The target is the sulfur carrier subunit of molybdopterin synthase from an unclassified Candidatus Kentron, a small protein involved in making the molybdenum cofactor. The site covers part of its beta sheet, the neighboring loops and the C-terminal tail.

Target sequence: MSETTMRYRVTLFAGLKEHTGREEWIHEGDAALTARELLHAFFDQYPGLEKLREVTRIAINHAFCREDSPVDPADELAFIPPVSGG

The starting design is a helical minibinder of 72 residues: GRSLRYVAREVVRLARSQWPGLSSDEKRLVYYARAAVEAAVDPSAFPLVGRSPRQRRRLARRLERLLARLRQ

Here is the predicted structure of the unmutated complex.
């Protein structure tokens, strides 16, 4: 039985892009993920961004989604942090 | 002047067909426009568009500039 690797490609903006130095974050794993799980995997990898964990939204195919929404590797994905002040 | 919600709805509408040509910063602004439209219906989206009048005015100005560009 062959294993299927789930490969998620997430566009990063603003402080997420600046901190990671990446326009895209690639995440691979064996399990299908929800939006919350994908967001948490990112912030687990980048603890310097912890303050943004609970205020960053995920967009699936240009629309915001609920945190319990399933994510398909084929989706166009983006993490959208809040509007910065000042 | 037009409200943040009005400008945001127009940005979302016009950006749909022009999405591939938008820069990273412009795509981010379109997402904030979507958040502003969503916040009018669901206040839980409010953190994305700013909590203070100053932050909302700044976003509105940025969206107005983008809107002008989309209308070219």
């Amino acid at each position: 039985m062959s294993e299927t690797t789930m490969r998620y490609r997430v566009t990063l903006f603003a402080g997420l892009k600046e901190h990671t130095g990446r326009e895209e974050w690639i995440h691979e794993g064996d399990a299908a993920l929800t939006a919350r799980e994908l967001l948490h995997a990112f912030f687990d990898q980048y603890p310097g961004l912890e303050k943004l964990r609970e205020v960053t939204r995920i967009a699936i195919n240009h629309a915001f989604c609920r945190e319990d929404s399933p994510v398909d590797p084929a989706d166009e994905l983006a993490f959208i942090p809040p509007v910065s002040g000042g | 002047g037009r409200s943040l919600r009005y400008v945001a709805r127009e940005v979302v509408r016009l950006a749909r067909s022009q999405w591939p040509g938008l820069s990273s910063d412009e795509k981010r602004l379109v997402y904030y426009a979507r958040a502003a439209v969503e916040a009018a219906v669901d206040p839980s989206a409010f953190p994305l568009v700013g909590r203070s009048p100053r932050q909302r005015r700044r976003l509105a100005r940025r969206l107005e500039r983008l809107l002008a560009r989309l209308r070219q």

All structures and binding outcomes here are computed predictions, and none has been measured. Substitutions are always in the binder. Each mutant is built on and compared with the best design so far, which I call the reference.

Here is the call for E38D+L48S: predicted binding is sharply down. In the reference, Glu38 on helix 2 forms a salt bridge with target Arg57. Leu48 on helix 3 lies against target Arg57, Phe64 and Pro82 and shares a backbone hydrogen bond with target Val83. The mutant has no reliable bound structure. A shorter acid and the loss of a greasy side chain could both contribute.

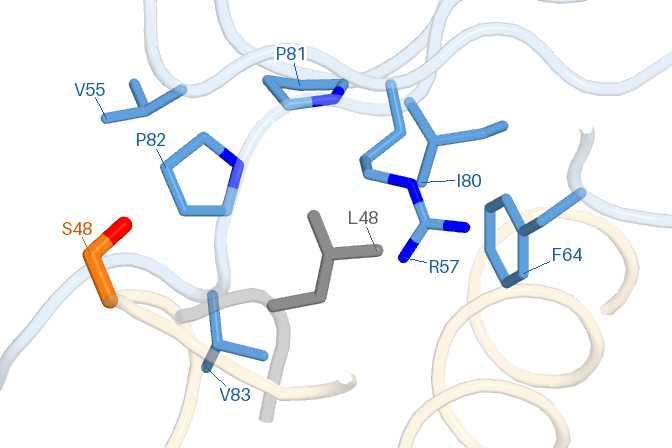
L48S laid onto the reference pose near target Arg57, Phe64 and Pro82, with the old side chain gray, the new one orange and target residues blue. In every panel, a dashed line is a polar contact in that particular model; some don't hold up in repeat predictions, and the text doesn't count them.

R28L vs. the reference, in predicted binding: a large advantage to the mutant. Arg28 on helix 2 touches target Phe13 and Ala14, while leucine keeps only Phe13. Binder Ser24 gains a hydrogen bond to target Lys17, and binder Tyr32 gains one to the backbone of target Val83. Leucine probably suits this nonpolar spot better, and it removes a positive charge from the vicinity of that lysine. R28L is carried forward.

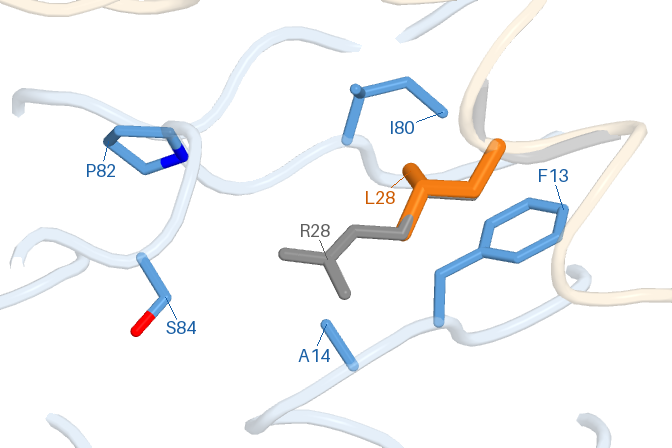
R28L beside target Phe13, Ala14 and Ile80.

If A45K+V49P were made, binding would probably be compromised. Neither alanine nor lysine at 45 has a lasting target contact. Pro49 settles against target Pro82, where valine only grazed target Val83, but binder Leu48 loses its backbone hydrogen bond and its hold on target Arg57 and Phe64. Proline may be distorting helix 3.

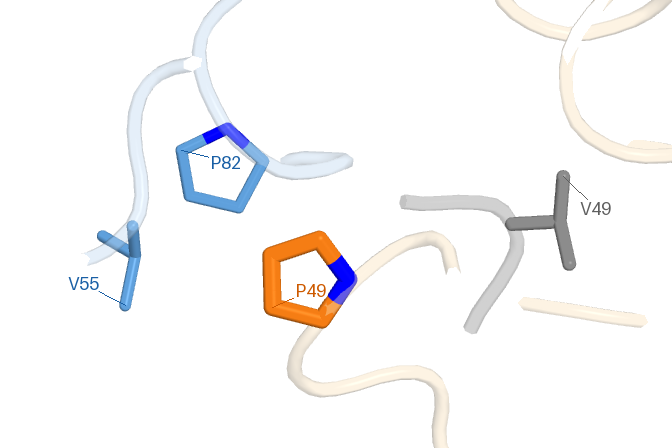
V49P near target Val55 and Pro82, with the old binder laid onto the new pose.

The call for Y6E: predicted binding is essentially flat. This helix 1 position does not engage the target as either tyrosine or glutamate, which likely explains the indifference. The reference keeps Tyr6.

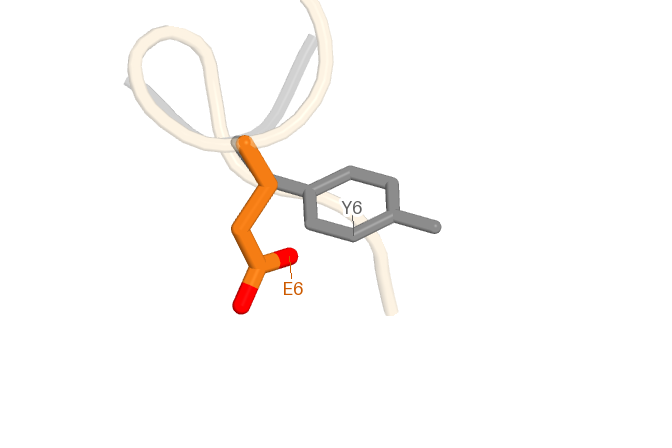
Y6E, with no target residue close enough to draw.

Y32N+R34S vs. the reference: modelled binding heavily favors the reference. On helix 2, Tyr32 covers target Ile80, Pro82 and Val83 and hydrogen bonds to the tail's backbone, whereas asparagine retains only the Val83 contact. Ser34 gives up arginine's hydrogen bond to the backbone of target His62, and binder Leu48 loosens too. Both replacements look too short for the job.

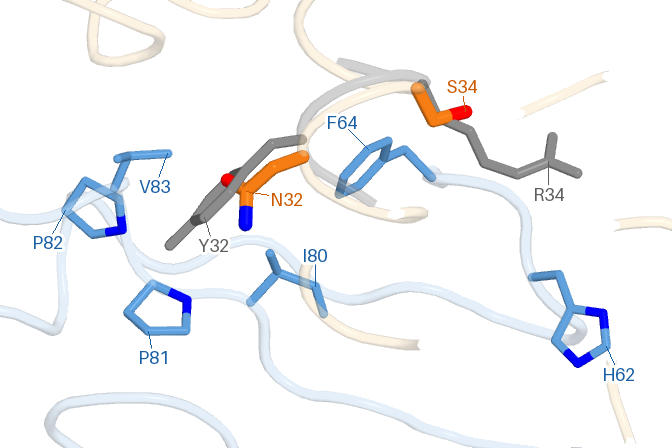
Y32N+R34S with target His62, Phe64 and Ile80 through Val83.

With Y32V+L48F, binding would probably be badly compromised. Val32 still reaches target Val83 but has no hydroxyl to offer the tail. Phe48 keeps target Arg57 and Pro82 while losing Phe64, Ile80 and the backbone bond to Val83. New contacts elsewhere, including a hydrogen bond from binder Trp19 to target Glu76, do not compensate. Hydrophobicity alone seems insufficient for this pair.

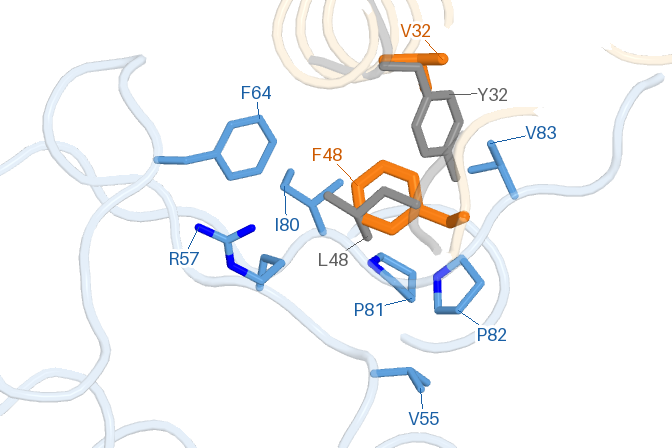
Y32V+L48F among target Arg57, Phe64, Ile80 and Val83.

For Y31I+L48M, the prediction is that binding is far down. Tyr31 on helix 2 normally nestles among target Phe13, Ala59, His62, Phe64, Ala78 and Ile80. The mutant cannot be placed with confidence, so its contacts are unknown. Branched isoleucine may fill that space poorly compared with a flat ring, though replacing Leu48 with flexible methionine could matter as well.

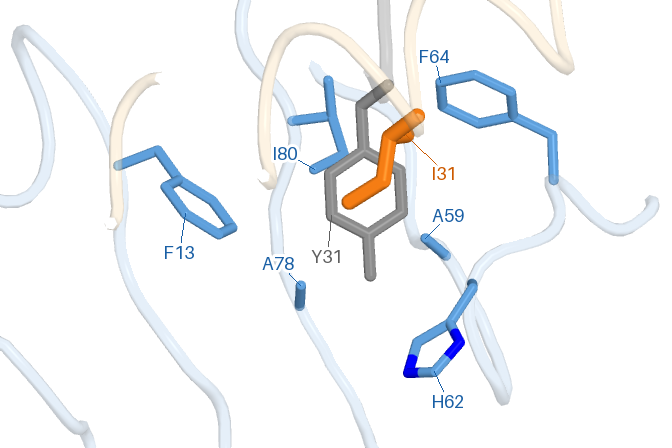
Y31I with target Phe13, Ala59, His62, Phe64, Ala78 and Ile80.

K27R+R34N+R58V against the reference: the predicted advantage goes to the reference. Arg27 leans on target Phe13 just as lysine did, and Val58 on helix 4 sheds only a glancing contact with target Ser84. The clearest loss is at 34, where asparagine fails to bond to the backbone of target His62, making it the likeliest cause.

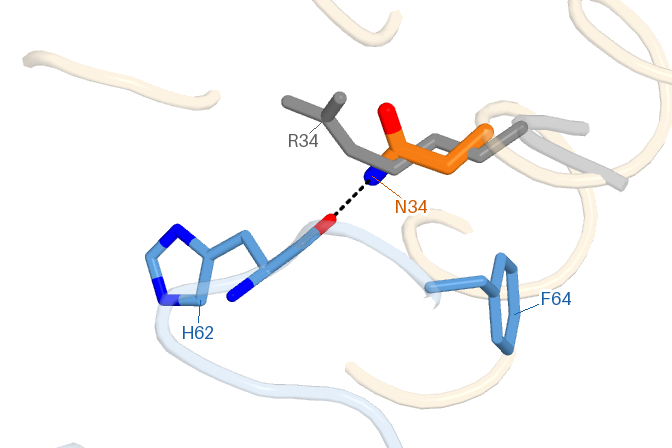
R34N beside target His62 and Phe64.

If R34T+D42A+G50W were made, binding would be expected to suffer. Thr34 rests on target Phe64 and abandons target His62. The loop residues Ala42 and Trp50 find no stable partner, so the added bulk buys no interface. Binder Tyr31 also loses target Phe64, and binder Leu48 loses its backbone bond, perhaps because the nearby loop needs glycine's flexibility.

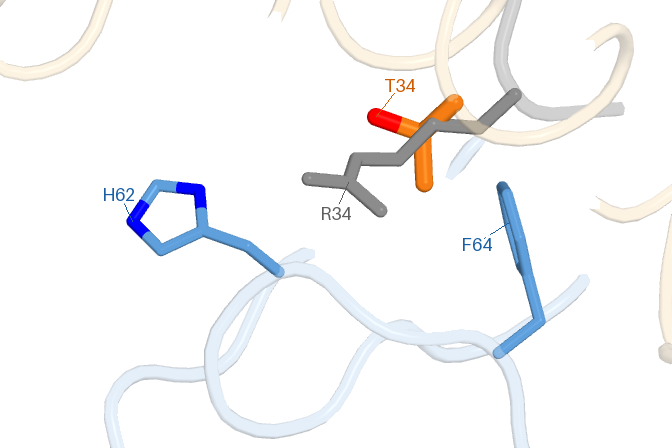
R34T next to target His62 and Phe64.

Here is the call for R34Q+V49F: computed binding is down. Glutamine also trades target His62 for Phe64, while Phe49 merely brushes target Val83, as valine did. Binder Trp19 gains a hydrogen bond to target Glu76, but binder Tyr32 loses those to the backbone of target Pro82 and Val83, apparently a poor exchange.

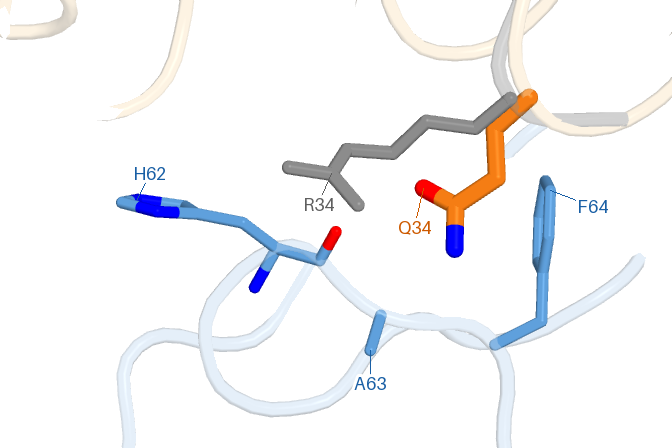
R34Q with target His62, Ala63 and Phe64.

E38Y+V49I vs. the reference, in predicted binding: advantage to the mutant. Tyr38 lies against target Phe64, as glutamate did, and Ile49 remains peripheral. The gains appear at target Arg57, which picks up a salt bridge from binder Asp42 and a hydrogen bond from binder Ser44. These may outweigh the packing lost by binder Tyr31 and Leu48. Both substitutions enter the reference.

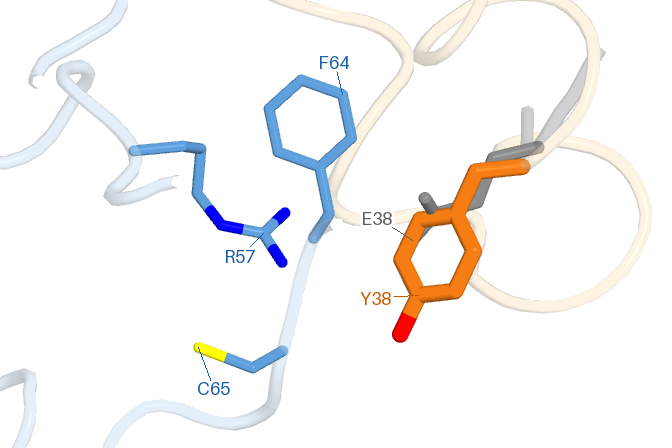
E38Y near target Arg57, Phe64 and Cys65.

Making Y31H+R34Q+L48Y would probably weaken binding severely. His31 keeps only target Phe13 and Ile80 from tyrosine's broad footprint. Tyr48 bonds to the backbone of target Val55 but leaves target Phe64, Ile80 and Val83. Gln34 does preserve the hydrogen bond to target His62 this time, so I suspect the disrupted packing at 31 and 48.

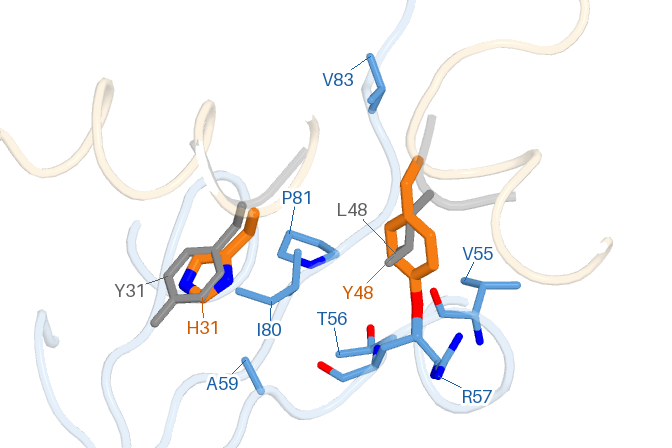
Y31H+L48Y with target Val55, Arg57, Ala59 and Ile80.

The call for L28K+R34M+P47S: predicted binding is steeply down. Lys28 still touches target Phe13 but restores a positive charge there, and binder Ser24 loses its bond to target Lys17. Met34 keeps arginine's packing, yet its side chain cannot donate a hydrogen bond to target His62. Position 47 skims target Pro82 either way, so the first two substitutions are the more plausible causes.

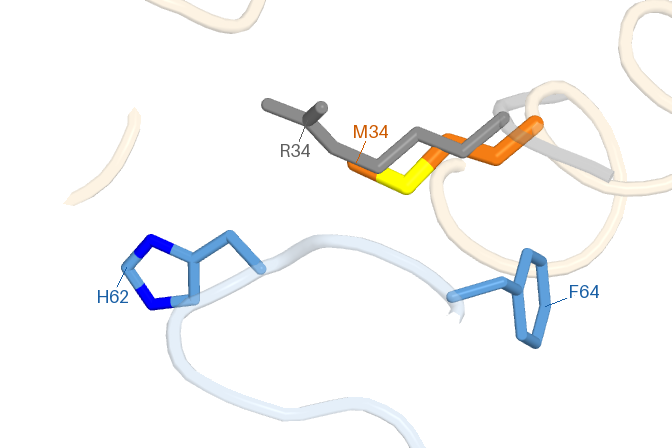
R34M alongside target His62 and Phe64.

Y38R+L48F vs. the reference: a wide predicted advantage to the reference. Arg38 leaves target Phe64 and only grazes target Ala63, while Phe48 loses all of leucine's steady contacts. The salt bridge from binder Asp42 to target Arg57 also disappears. Charge repulsion near that arginine and an oversized ring at 48 are both reasonable explanations.

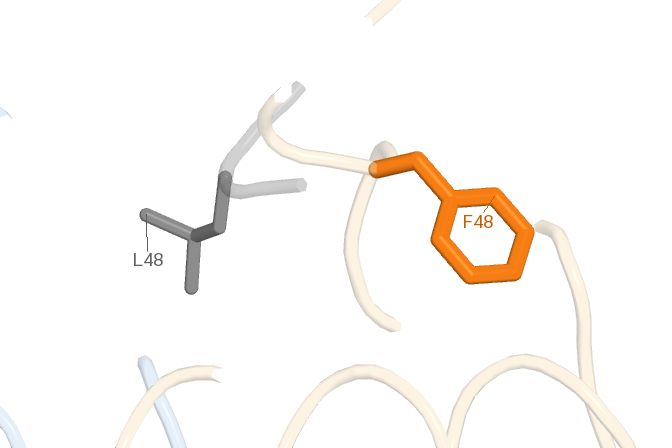
L48F with the old binder laid onto the new pose and no target residue near enough to draw.

If Y38E+A45L+I49L were made, binding would probably be improved. Glu38 hardly reaches target Phe64, but Leu45 on helix 3 now covers that ring, where alanine only brushed target Arg57. Leu49 stays marginal. Binder Tyr31 regains target Phe64, and binder Leu48 regains target Pro82. Better burial of the phenylalanine is an attractive explanation, although A45L is not tested alone. All three substitutions are carried forward.

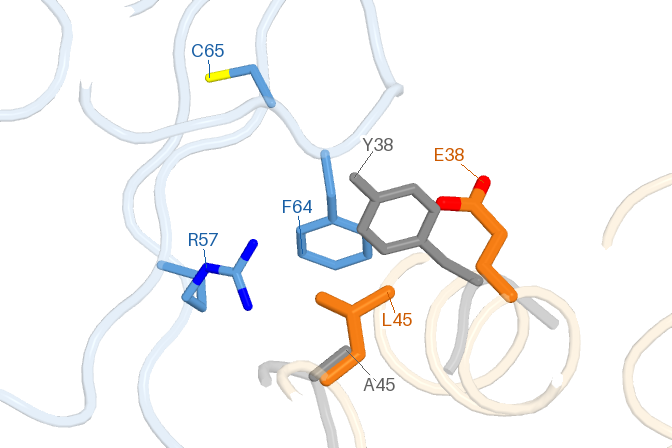
Y38E+A45L near target Arg57, Phe64 and Cys65.

For L48F+L49P, the call is that modelled binding falls a long way. Phe48 again disengages, and Pro49 makes only a faint contact with target Pro82. Binder Ser44 lets go of target Arg57, and binder Leu45 of target Phe64, suggesting that helix 3 as a whole no longer seats properly.

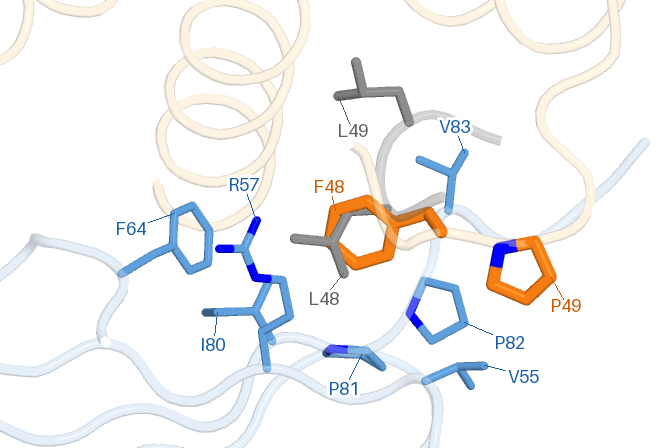
L48F+L49P with target Arg57, Phe64, Pro82 and Val83.

L28R+L49F against the reference: predicted binding strongly favors the reference. Arg28 touches target Ala14 in addition to Phe13, but binder Tyr32 loses its bond to the backbone of target Pro82. Phe49 is as peripheral as leucine was. This mirrors the earlier R28L result and fits a preference for an uncharged side chain at 28.

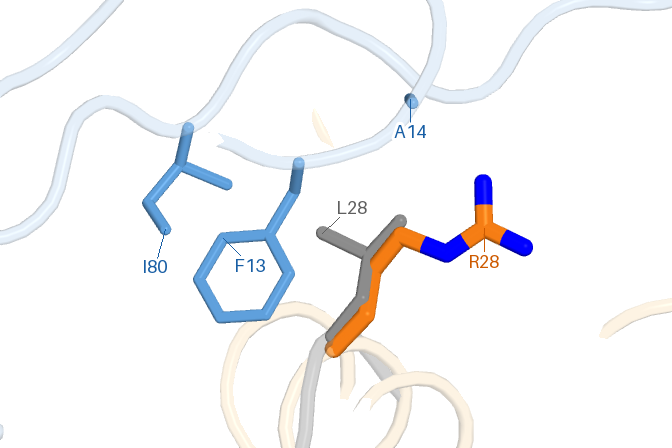
L28R beside target Phe13, Ala14 and Ile80.

If A35Q were made, binding would probably be compromised. Gln35 on helix 2 keeps alanine's contact with target Phe64 and adds a hydrogen bond to target Arg57, which also pairs with binder Glu38. In exchange, binder Ser44 loses that arginine, and binder Tyr32 loses its bond to target Val83. The larger side chain seems to displace a better arrangement.

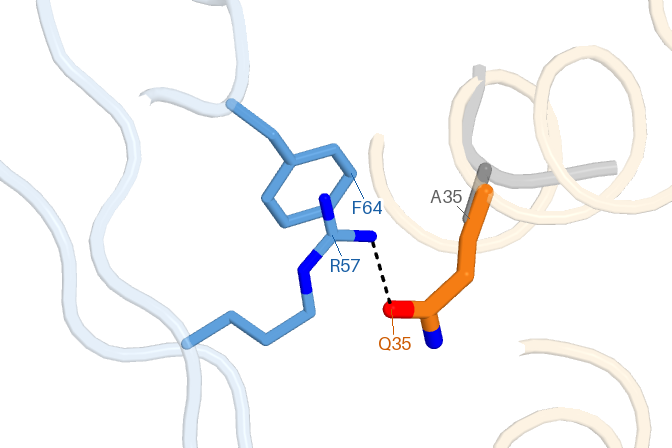
A35Q with target Arg57 and Phe64.

The best design overall is the Y38E+A45L+I49L mutant. It differs from the start by R28L+A45L+V49L and is predicted to bind far better.

Its sequence: GRSLRYVAREVVRLARSQWPGLSSDEKLLVYYARAAVEAAVDPSLFPLLGRSPRQRRRLARRLERLLARLRQ

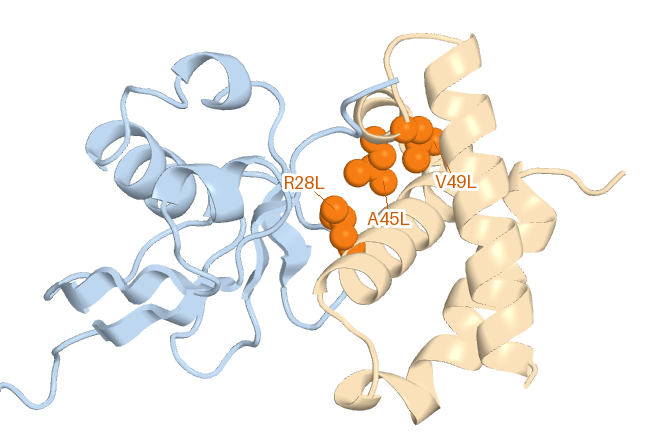
The final complex, with the target pale blue, the binder pale orange and side chains that differ from the start as orange spheres.

For this target, the predictions favor an interface built on binder Tyr31, Tyr32 and Leu48. Tyr31 fills the patch between target Phe13 and Phe64, Tyr32 both covers and hydrogen bonds to the tail, and Leu48 packs beside it while pairing with the backbone of target Val83. Binder Arg34 adds a long hydrogen bond donor for the backbone of target His62. Every mutant altering one of these four fares worse, though always with other substitutions present.

Around that core, the predictions favor binder leucines at 28, against target Phe13, and less certainly at 45, against target Phe64. They also favor a small alanine at 35, with binder Asp42 and Ser44 available to target Arg57. They disfavor positive charge at 28, aromatic rings at 48 and proline at 49, and they warn against gaining a new polar contact at the expense of the hydrogen bonds to the target's tail.